The starting design is a 63-residue helical minibinder that lays helices 1 and 3 against a copper-binding protein from Pseudomonadota.

Target sequence: MKTHFAIAAVATLALSGLAYAKGDLTLKPTELEELTVGLGDSGFGVSQQKYELETGKSYTLTIKSTGKKECAWQSPGLFQNIFLRKVEAGGMEIKAVHLTELEFEEEGEAEMFFVPIKPGNYAWYCKGMEERGMKGEFIVK

Starting binder: MNEDDKYFLEALESMKPYAEQGGLPSFDPVLEKLEKGEEVSEEEKAKARQLIQLAFAYYQSQQ

This is the structural model for those sequences.
Amino acid sequence: MKTHFAIAAVATLALSGLAYAKGDLTLKPTELEELTVGLGDSGFGVSQQKYELETGKSYTLTIKSTGKKECAWQSPGLFQNIFLRKVEAGGMEIKAVHLTELEFEEEGEAEMFFVPIKPGNYAWYCKGMEERGMKGEFIVK
Amino acid sequence: MNEDDKYFLEALESMKPYAEQGGLPSFDPVLEKLEKGEEVSEEEKAKARQLIQLAFAYYQSQQ
């Protein structure tokens, strides 16, 4: 296998001091306040609307749904601009390169382990329920 | 396995594909020790942290 070009590129980046994460990946991630969707009598309430994150820092976020409303939980901007370490759900560790959606058809939860890699303001929402208030944002610095 | 070693193992597992793609030295010796519950020296941990940083830099270069 001729991968010596890739080796040289990585070594060059390391020598330049490129891309050291602010948080050490070997340490416990910063646990964000849990996001619950489906709150209130109507089922359109959410527990958090805004998260402030730092590029390069390792986080975990637990997303819970009460099941009062189906929530196709999406954040395309965030999903495109993180390193996804894993998702824990239903006793599984899910190792994936990319997510497009966490869909909660019933009561349930999922925990995302991730590192933001690009500053920006990224919306999250339950698809189709944005005007009902099932939305928020990640502010990544 | 203690909590610190658990997070260390998870970091190694997460970065292993990028270390391989980037042609870095293998994580397998340290991974095997952690999985077996064997002691990993501070020197071994320091080297592994450095390789994790390089693997993450490689990952970022692909984005």

Binder Y7, F8, A11, R49 and I52 follow the target loop from D24 to P29. Binder S14, M15, Y18, F56 and Y59 surround F83 on a target strand, while binder E10 forms a salt bridge with target K86.

Every structure and outcome here comes from a prediction model's assessment of the interface, with nothing measured in the lab. Each mutant is made from, and compared with, the best design so far, called the incumbent.

## Mutant 1: positions 8 and 59

The substitutions are F to M at position 8 and Y to K at position 59. F8 rests on target T26, while Y59 lies against target F83 and I117 and hydrogen bonds to the I82 backbone. Predicted affinity is lower, and the binder cannot be placed reliably. Lysine probably suits that greasy patch poorly, though the methionine may contribute.

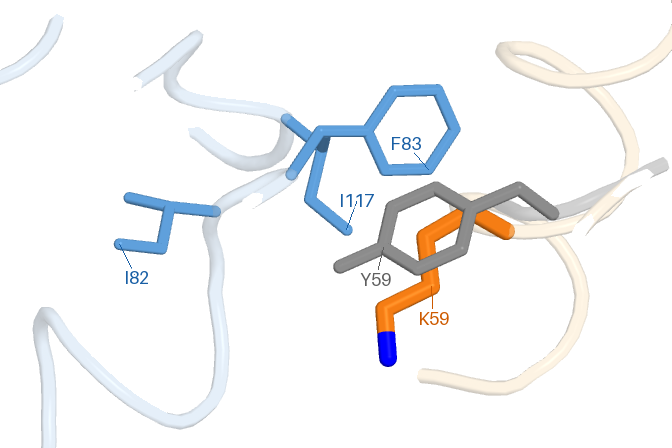
Y to K at position 59 near target I82, F83 and I117, with the old side chain gray, the new one orange and target residues blue. The close-ups each come from a single predicted structure, whose polar contacts are dashed; a bond that most other predictions lack is treated as absent in the text.

## Mutant 2: positions 7 and 60

Y to R at position 7 comes with Q to E at position 60. Y7 lies across target L27, K28 and P29, and Q60 touches target A19. The pair is predicted to destabilize the complex greatly, leaving no dependable binding mode. Positive charge beside target K28 is one possible cause.

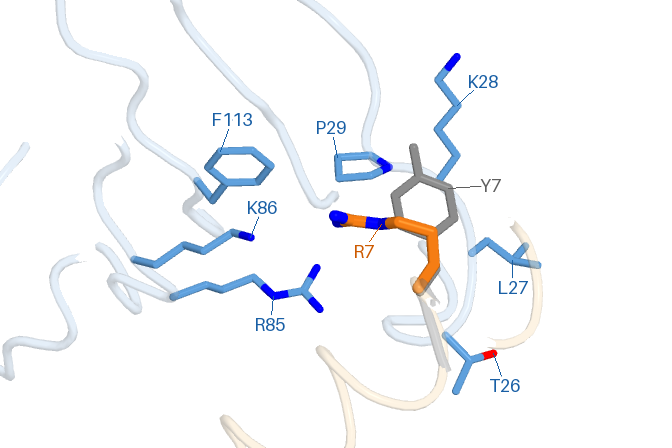
Y to R at position 7, overlaid on the earlier pose, near target L27, K28 and P29.

## Mutant 3: position 22

G to F at position 22 replaces a helix 1 residue with no consistent target contact. The substitution is computed to be favorable, and this mutant becomes the incumbent.

F22 makes no lasting contact either. Elsewhere, binder F56 gains target I117, binder Q53 leaves target Y20, and binder Y59 loses its hydrogen bond. These changes don't clearly explain the gain, although replacing a flexible glycine may steady the helix.

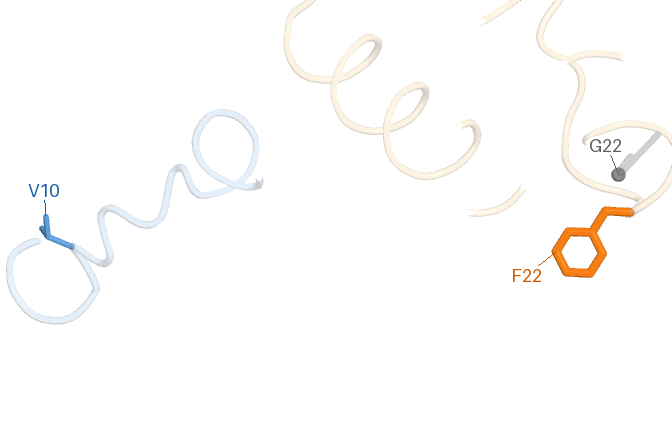
G to F at position 22, shown with target V10.

## Mutant 4: positions 14 and 49

This mutant combines S to F at position 14 with R to S at position 49. S14 touches target F83, and R49 leans on and hydrogen bonds to target T26. The modelled interaction gets weaker. The binder shifts, with F14 against target F83 and R85 and S49 only grazing target A19, Y20 and T26. Serine may be too short to hold the loop.

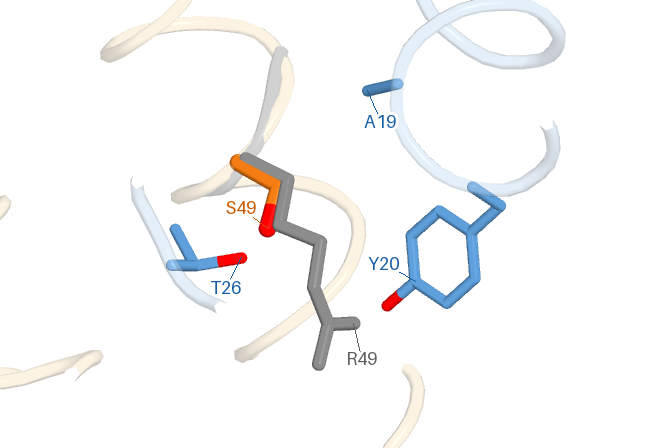
R to S at position 49 near target A19, Y20 and T26, with the old binder overlaid on the new pose.

## Mutant 5: positions 10 and 59

E to Q at position 10 accompanies Y to I at position 59. E10 pairs with target K86, close to the like charge of target E93, and Y59 covers target F83 and I117. Predicted affinity is much lower, with no reliable pose. Losing a salt bridge and a broad aromatic face could both matter.

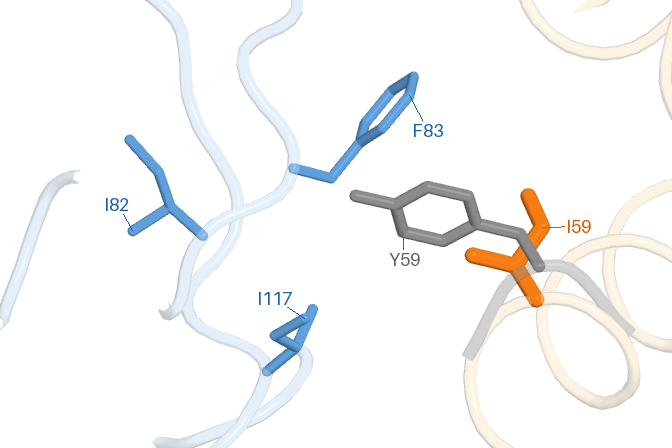
Y to I at position 59, overlaid on the earlier pose, near target I82, F83 and I117.

## Mutant 6: positions 7 and 59

Here the substitutions are Y to V at position 7 and Y to H at position 59. The first tyrosine spans target L27 to P29, and the second meets target F83 and I117. The combination is computed to be strongly unfavorable, and the binder's placement becomes uncertain. Smaller, more polar histidine may cover the hydrophobic patch less well, but its effect can't be separated from valine's.

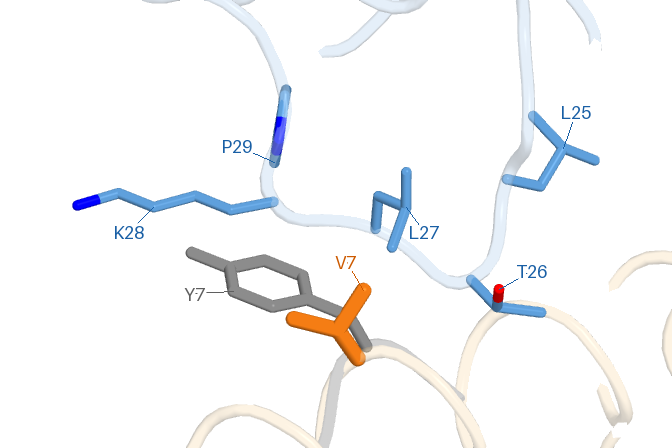
Y to V at position 7, overlaid on the earlier pose, beside target L25 to P29.

## Mutant 7: positions 4 and 49

D to S at position 4 is paired with R to Y at position 49. D4 only brushes target T26, which R49 hydrogen bonds to. The modelled interaction gets far weaker, and no convincing pose emerges. Arginine had the larger role at the interface, so its replacement by a rigid, neutral ring is the likelier cause.

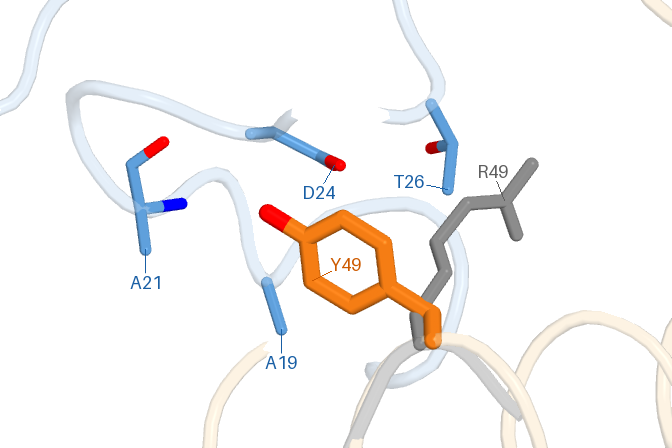
R to Y at position 49, overlaid on the earlier pose, near target D24 and T26.

## Mutant 8: positions 14 and 52

This mutant carries S to D at position 14 and I to V at position 52. S14 sits against target F83, and I52 against target L25. The pair is predicted to stabilize the complex, and both join F22 in the incumbent.

D14 keeps the F83 contact and adds a salt bridge to target R85. V52 touches target L25 and T26, and binder Y18 settles against target F83. The new charge pair is an appealing explanation, but the smaller valine may also let the helices seat better.

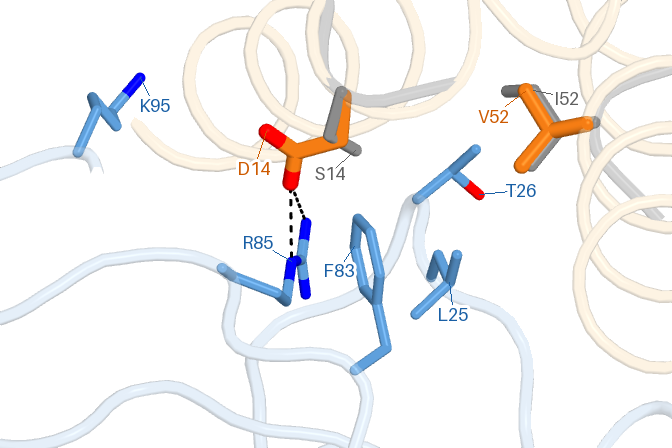
S to D at position 14 and I to V at position 52 near target L25, T26, F83 and R85, with the old binder overlaid on the new pose.

## Mutant 9: positions 7 and 11

Y to R at position 7 now comes with A to D at position 11. Y7 covers target L27 to P29, and A11 tucks against target L25 and T26. Predicted affinity is sharply lower, without a trustworthy pose. Besides any cost from arginine, aspartate may be crowded and poorly hydrated where a methyl group fitted.

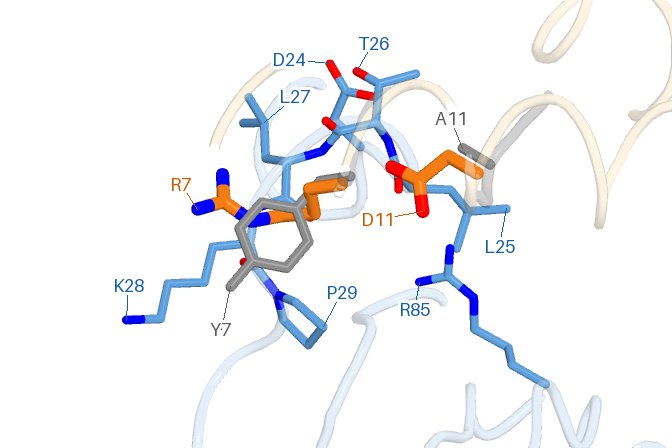
Y to R at position 7 and A to D at position 11, overlaid on the earlier pose, beside target D24 to P29.

## Mutant 10: positions 8 and 56

F to Y at position 8 and F to Y at position 56 each add a hydroxyl. F8 contacts target T26, while F56 nestles among target L25, F83, V115 and I117. This is computed to be highly unfavorable.

Y8 keeps its contact, but Y56 loses target V115 and I117. Binder Y59 and Q60 also let go of target I117, although binder R49 gains packing against target D24. The losses cluster around position 56, suggesting that this hydrophobic site accommodates a hydroxyl poorly.

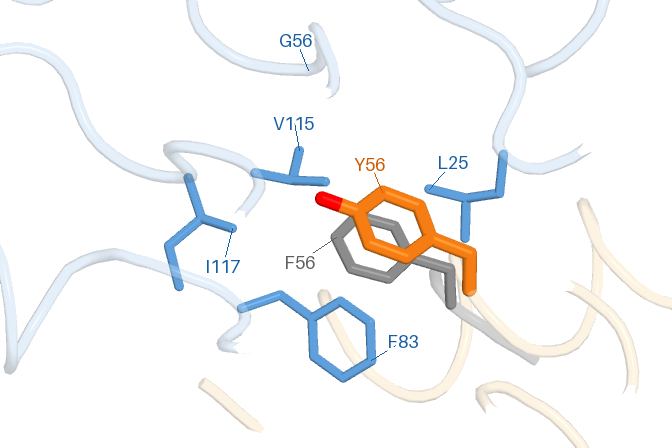
F to Y at position 56 among target L25, F83, V115 and I117.

## Mutant 11: positions 10 and 24

The substitutions are E to K at position 10 and L to M at position 24. E10 bridges to target K86, whereas binder L24 sits in a loop without a persistent target contact. The modelled interaction gets much weaker, and the pose is unresolved. The charge reversal is the likelier cause, since lysine would face another lysine.

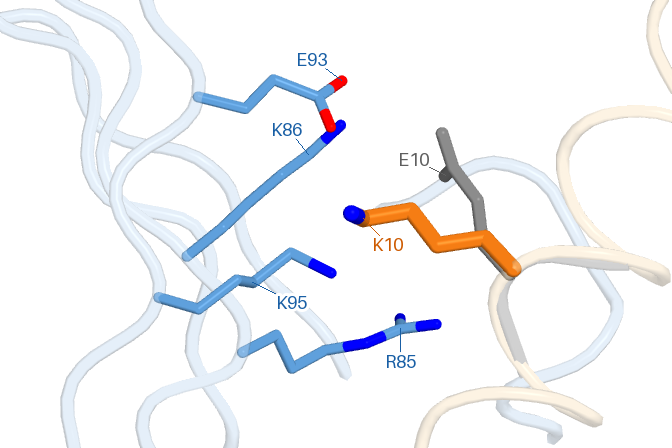
E to K at position 10, overlaid on the earlier pose, near target R85, K86, E93 and K95.

## Mutant 12: positions 62 and 63

At the binder's tail come Q to Y at position 62 and Q to L at position 63. Q62 has no regular target partner, and Q63 touches target I117. Together they are predicted to destabilize the complex severely.

Y62 finds no partner and L63 keeps the I117 contact, but the binder moves. Its R49 and L54 gain packing against target D24 and L15 respectively, while its Q60 loses a hydrogen bond to the target I117 backbone. That repositioning may account for the penalty.

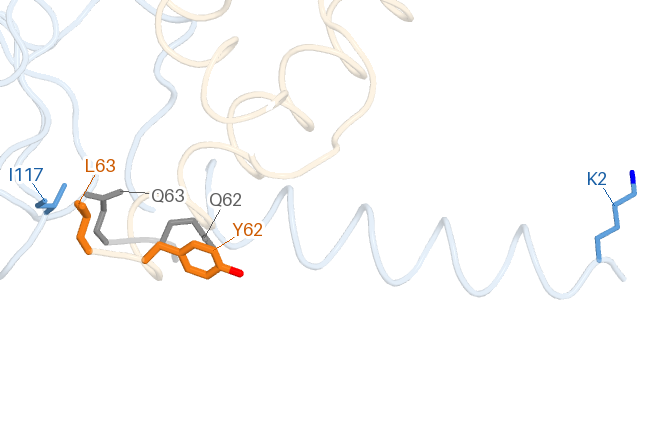
Q to Y at position 62 and Q to L at position 63, with target K2 and I117.

## Mutant 13: positions 10 and 63

E to T at position 10 and Q to N at position 63 shorten the residues contacting target K86 and I117, respectively. Predicted affinity is lower. T10 has no salt bridge and merely skims target R85, while N63 hardly reaches target I117. Lost charge and lost reach may both contribute.

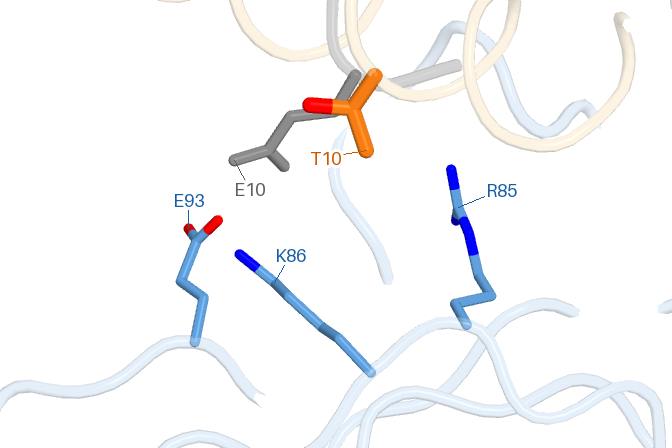
E to T at position 10 near target R85, K86 and E93.

## Mutant 14: position 7

Y to N at position 7 replaces the ring lying across target L27 to P29. Predicted affinity is essentially unchanged, so the incumbent keeps Y7. N7 hydrogen bonds to the backbone of target T26 and L27, and binder Q53 and F56 pick up target D24 and G23, respectively. These contacts apparently offset the lost aromatic packing.

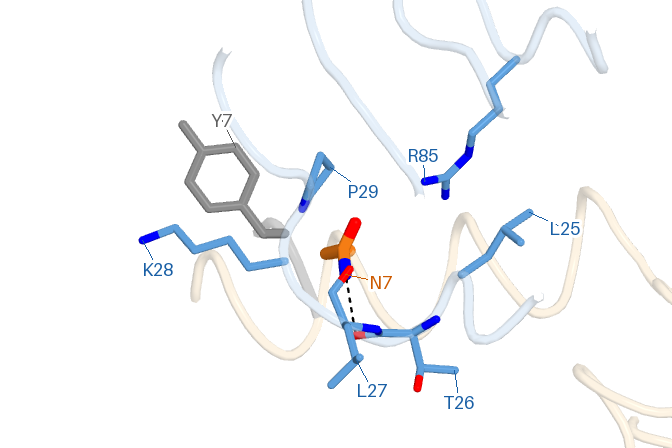
Y to N at position 7 beside target L25 to P29.

## Mutant 15: positions 10 and 49

E to K at position 10 is combined with R to K at position 49. E10 pairs with target K86, and in this incumbent R49 bridges to target D24 as well as bonding to T26. The result is computed to be very unfavorable, with no credible pose. Repulsion at position 10 is again plausible, and K49 may not reproduce arginine's hydrogen bonding despite keeping its charge.

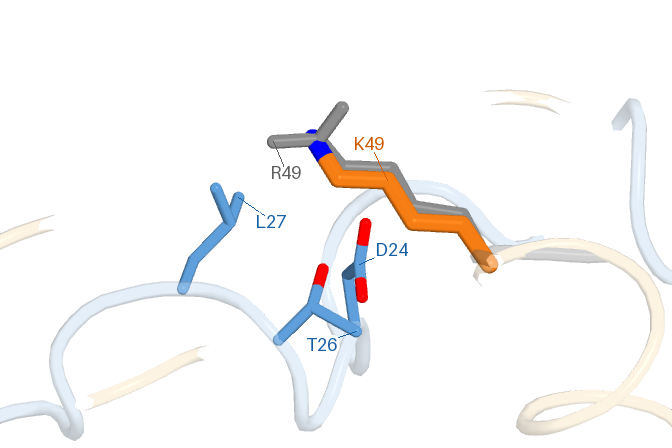
R to K at position 49, overlaid on the earlier pose, near target D24, T26 and L27.

## Mutant 16: position 7

Y to R at position 7 appears alone, replacing the tyrosine on target L27, K28 and P29. The modelled interaction gets far weaker. The binder shifts, R7 retains only target K28, and binder R49 loses its packing against target T26. Arginine here is thus enough for a large penalty, perhaps because it brings like charges together.

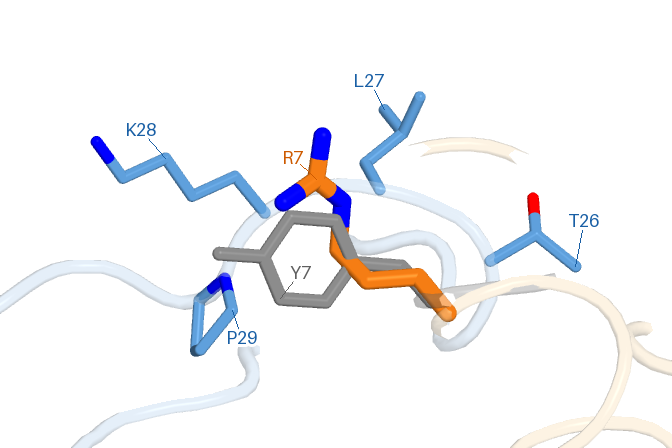
Y to R at position 7 beside target T26 to P29.

## Mutant 17: positions 7 and 11

This mutant has Y to N at position 7 and A to G at position 11. Between them, Y7 and A11 contact target L25 through P29. Predicted affinity is higher, and the incumbent takes both substitutions.

N7 rests against target L27 and K28, while G11 lightly brushes target L25, T26 and R85. Since asparagine alone was neutral, the gain seems to depend on glycine, by itself or together with N7. Removing the methyl group may give the target loop room to settle.

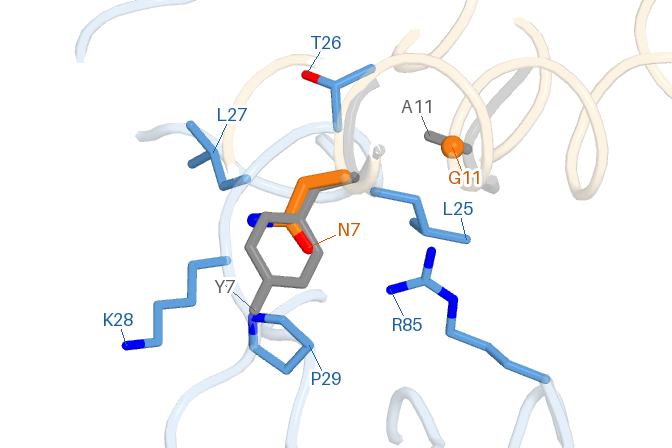
Y to N at position 7 and A to G at position 11 near target L25 to P29 and R85.

## Mutant 18: positions 8 and 49

F to Y at position 8 comes with R to E at position 49. Both original residues touch target T26, with R49 also supplying a hydrogen bond. The pair is predicted to destabilize the complex greatly. Y8 preserves its contact, whereas E49 loses T26 and sits near target D24. The missing hydrogen bond and repulsion between the two acids are the likely reasons.

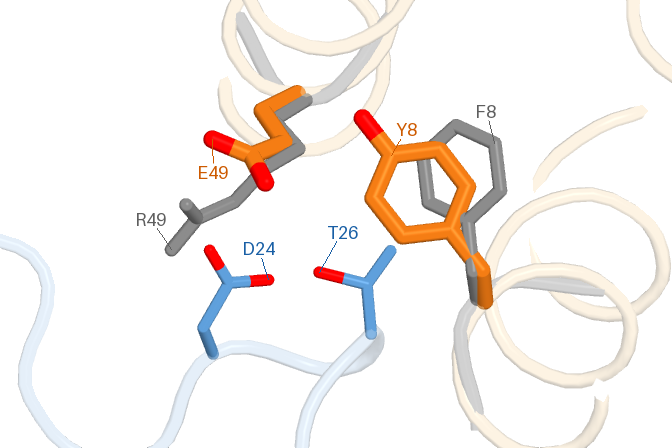
F to Y at position 8 and R to E at position 49 near target D24 and T26, with the old binder overlaid on the new pose.

## What the predictions favor

The best design overall is mutant 17, with far higher predicted affinity than the start and a confidently modelled interface. It carries the new residues N7, G11, D14, F22 and V52.

Final binder: MNEDDKNFLEGLEDMKPYAEQFGLPSFDPVLEKLEKGEEVSEEEKAKARQLVQLAFAYYQSQQ

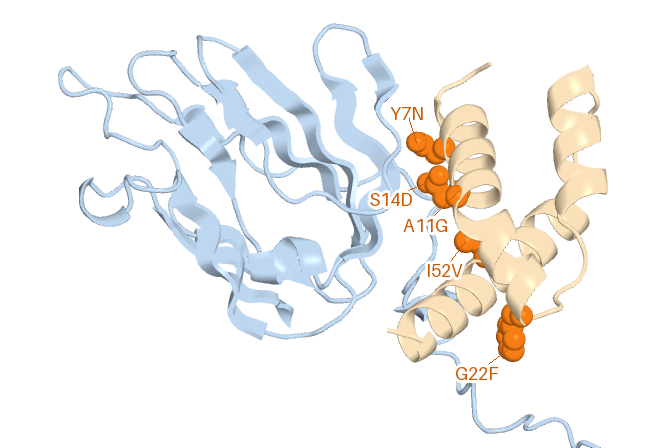
The final complex, with the target pale blue, the binder pale orange and side chains that differ from the start as orange spheres.

The predictions favor hydrophobic cover over target L25, F83, V115 and I117, supplied by binder M15, Y18, F56 and Y59. Beside that patch, they favor acids at binder positions 10 and 14, facing target K86 and R85. Glutamines at binder positions 60 and 63 hold the tail against target I117.

Along the target loop, the preferred binder has R49 and F8 on target T26, with compact residues at positions 7, 11 and 52. Phenylalanine also does better than glycine at binder position 22, apparently indirectly.

The clearest thing to avoid in the binder is arginine at position 7. The predictions also disfavor replacing E10, R49 or Y59, placing aspartate at 11 or tyrosine at 56, and making the tail bulky and hydrophobic. Those warnings come from paired substitutions, so each is less certain on its own.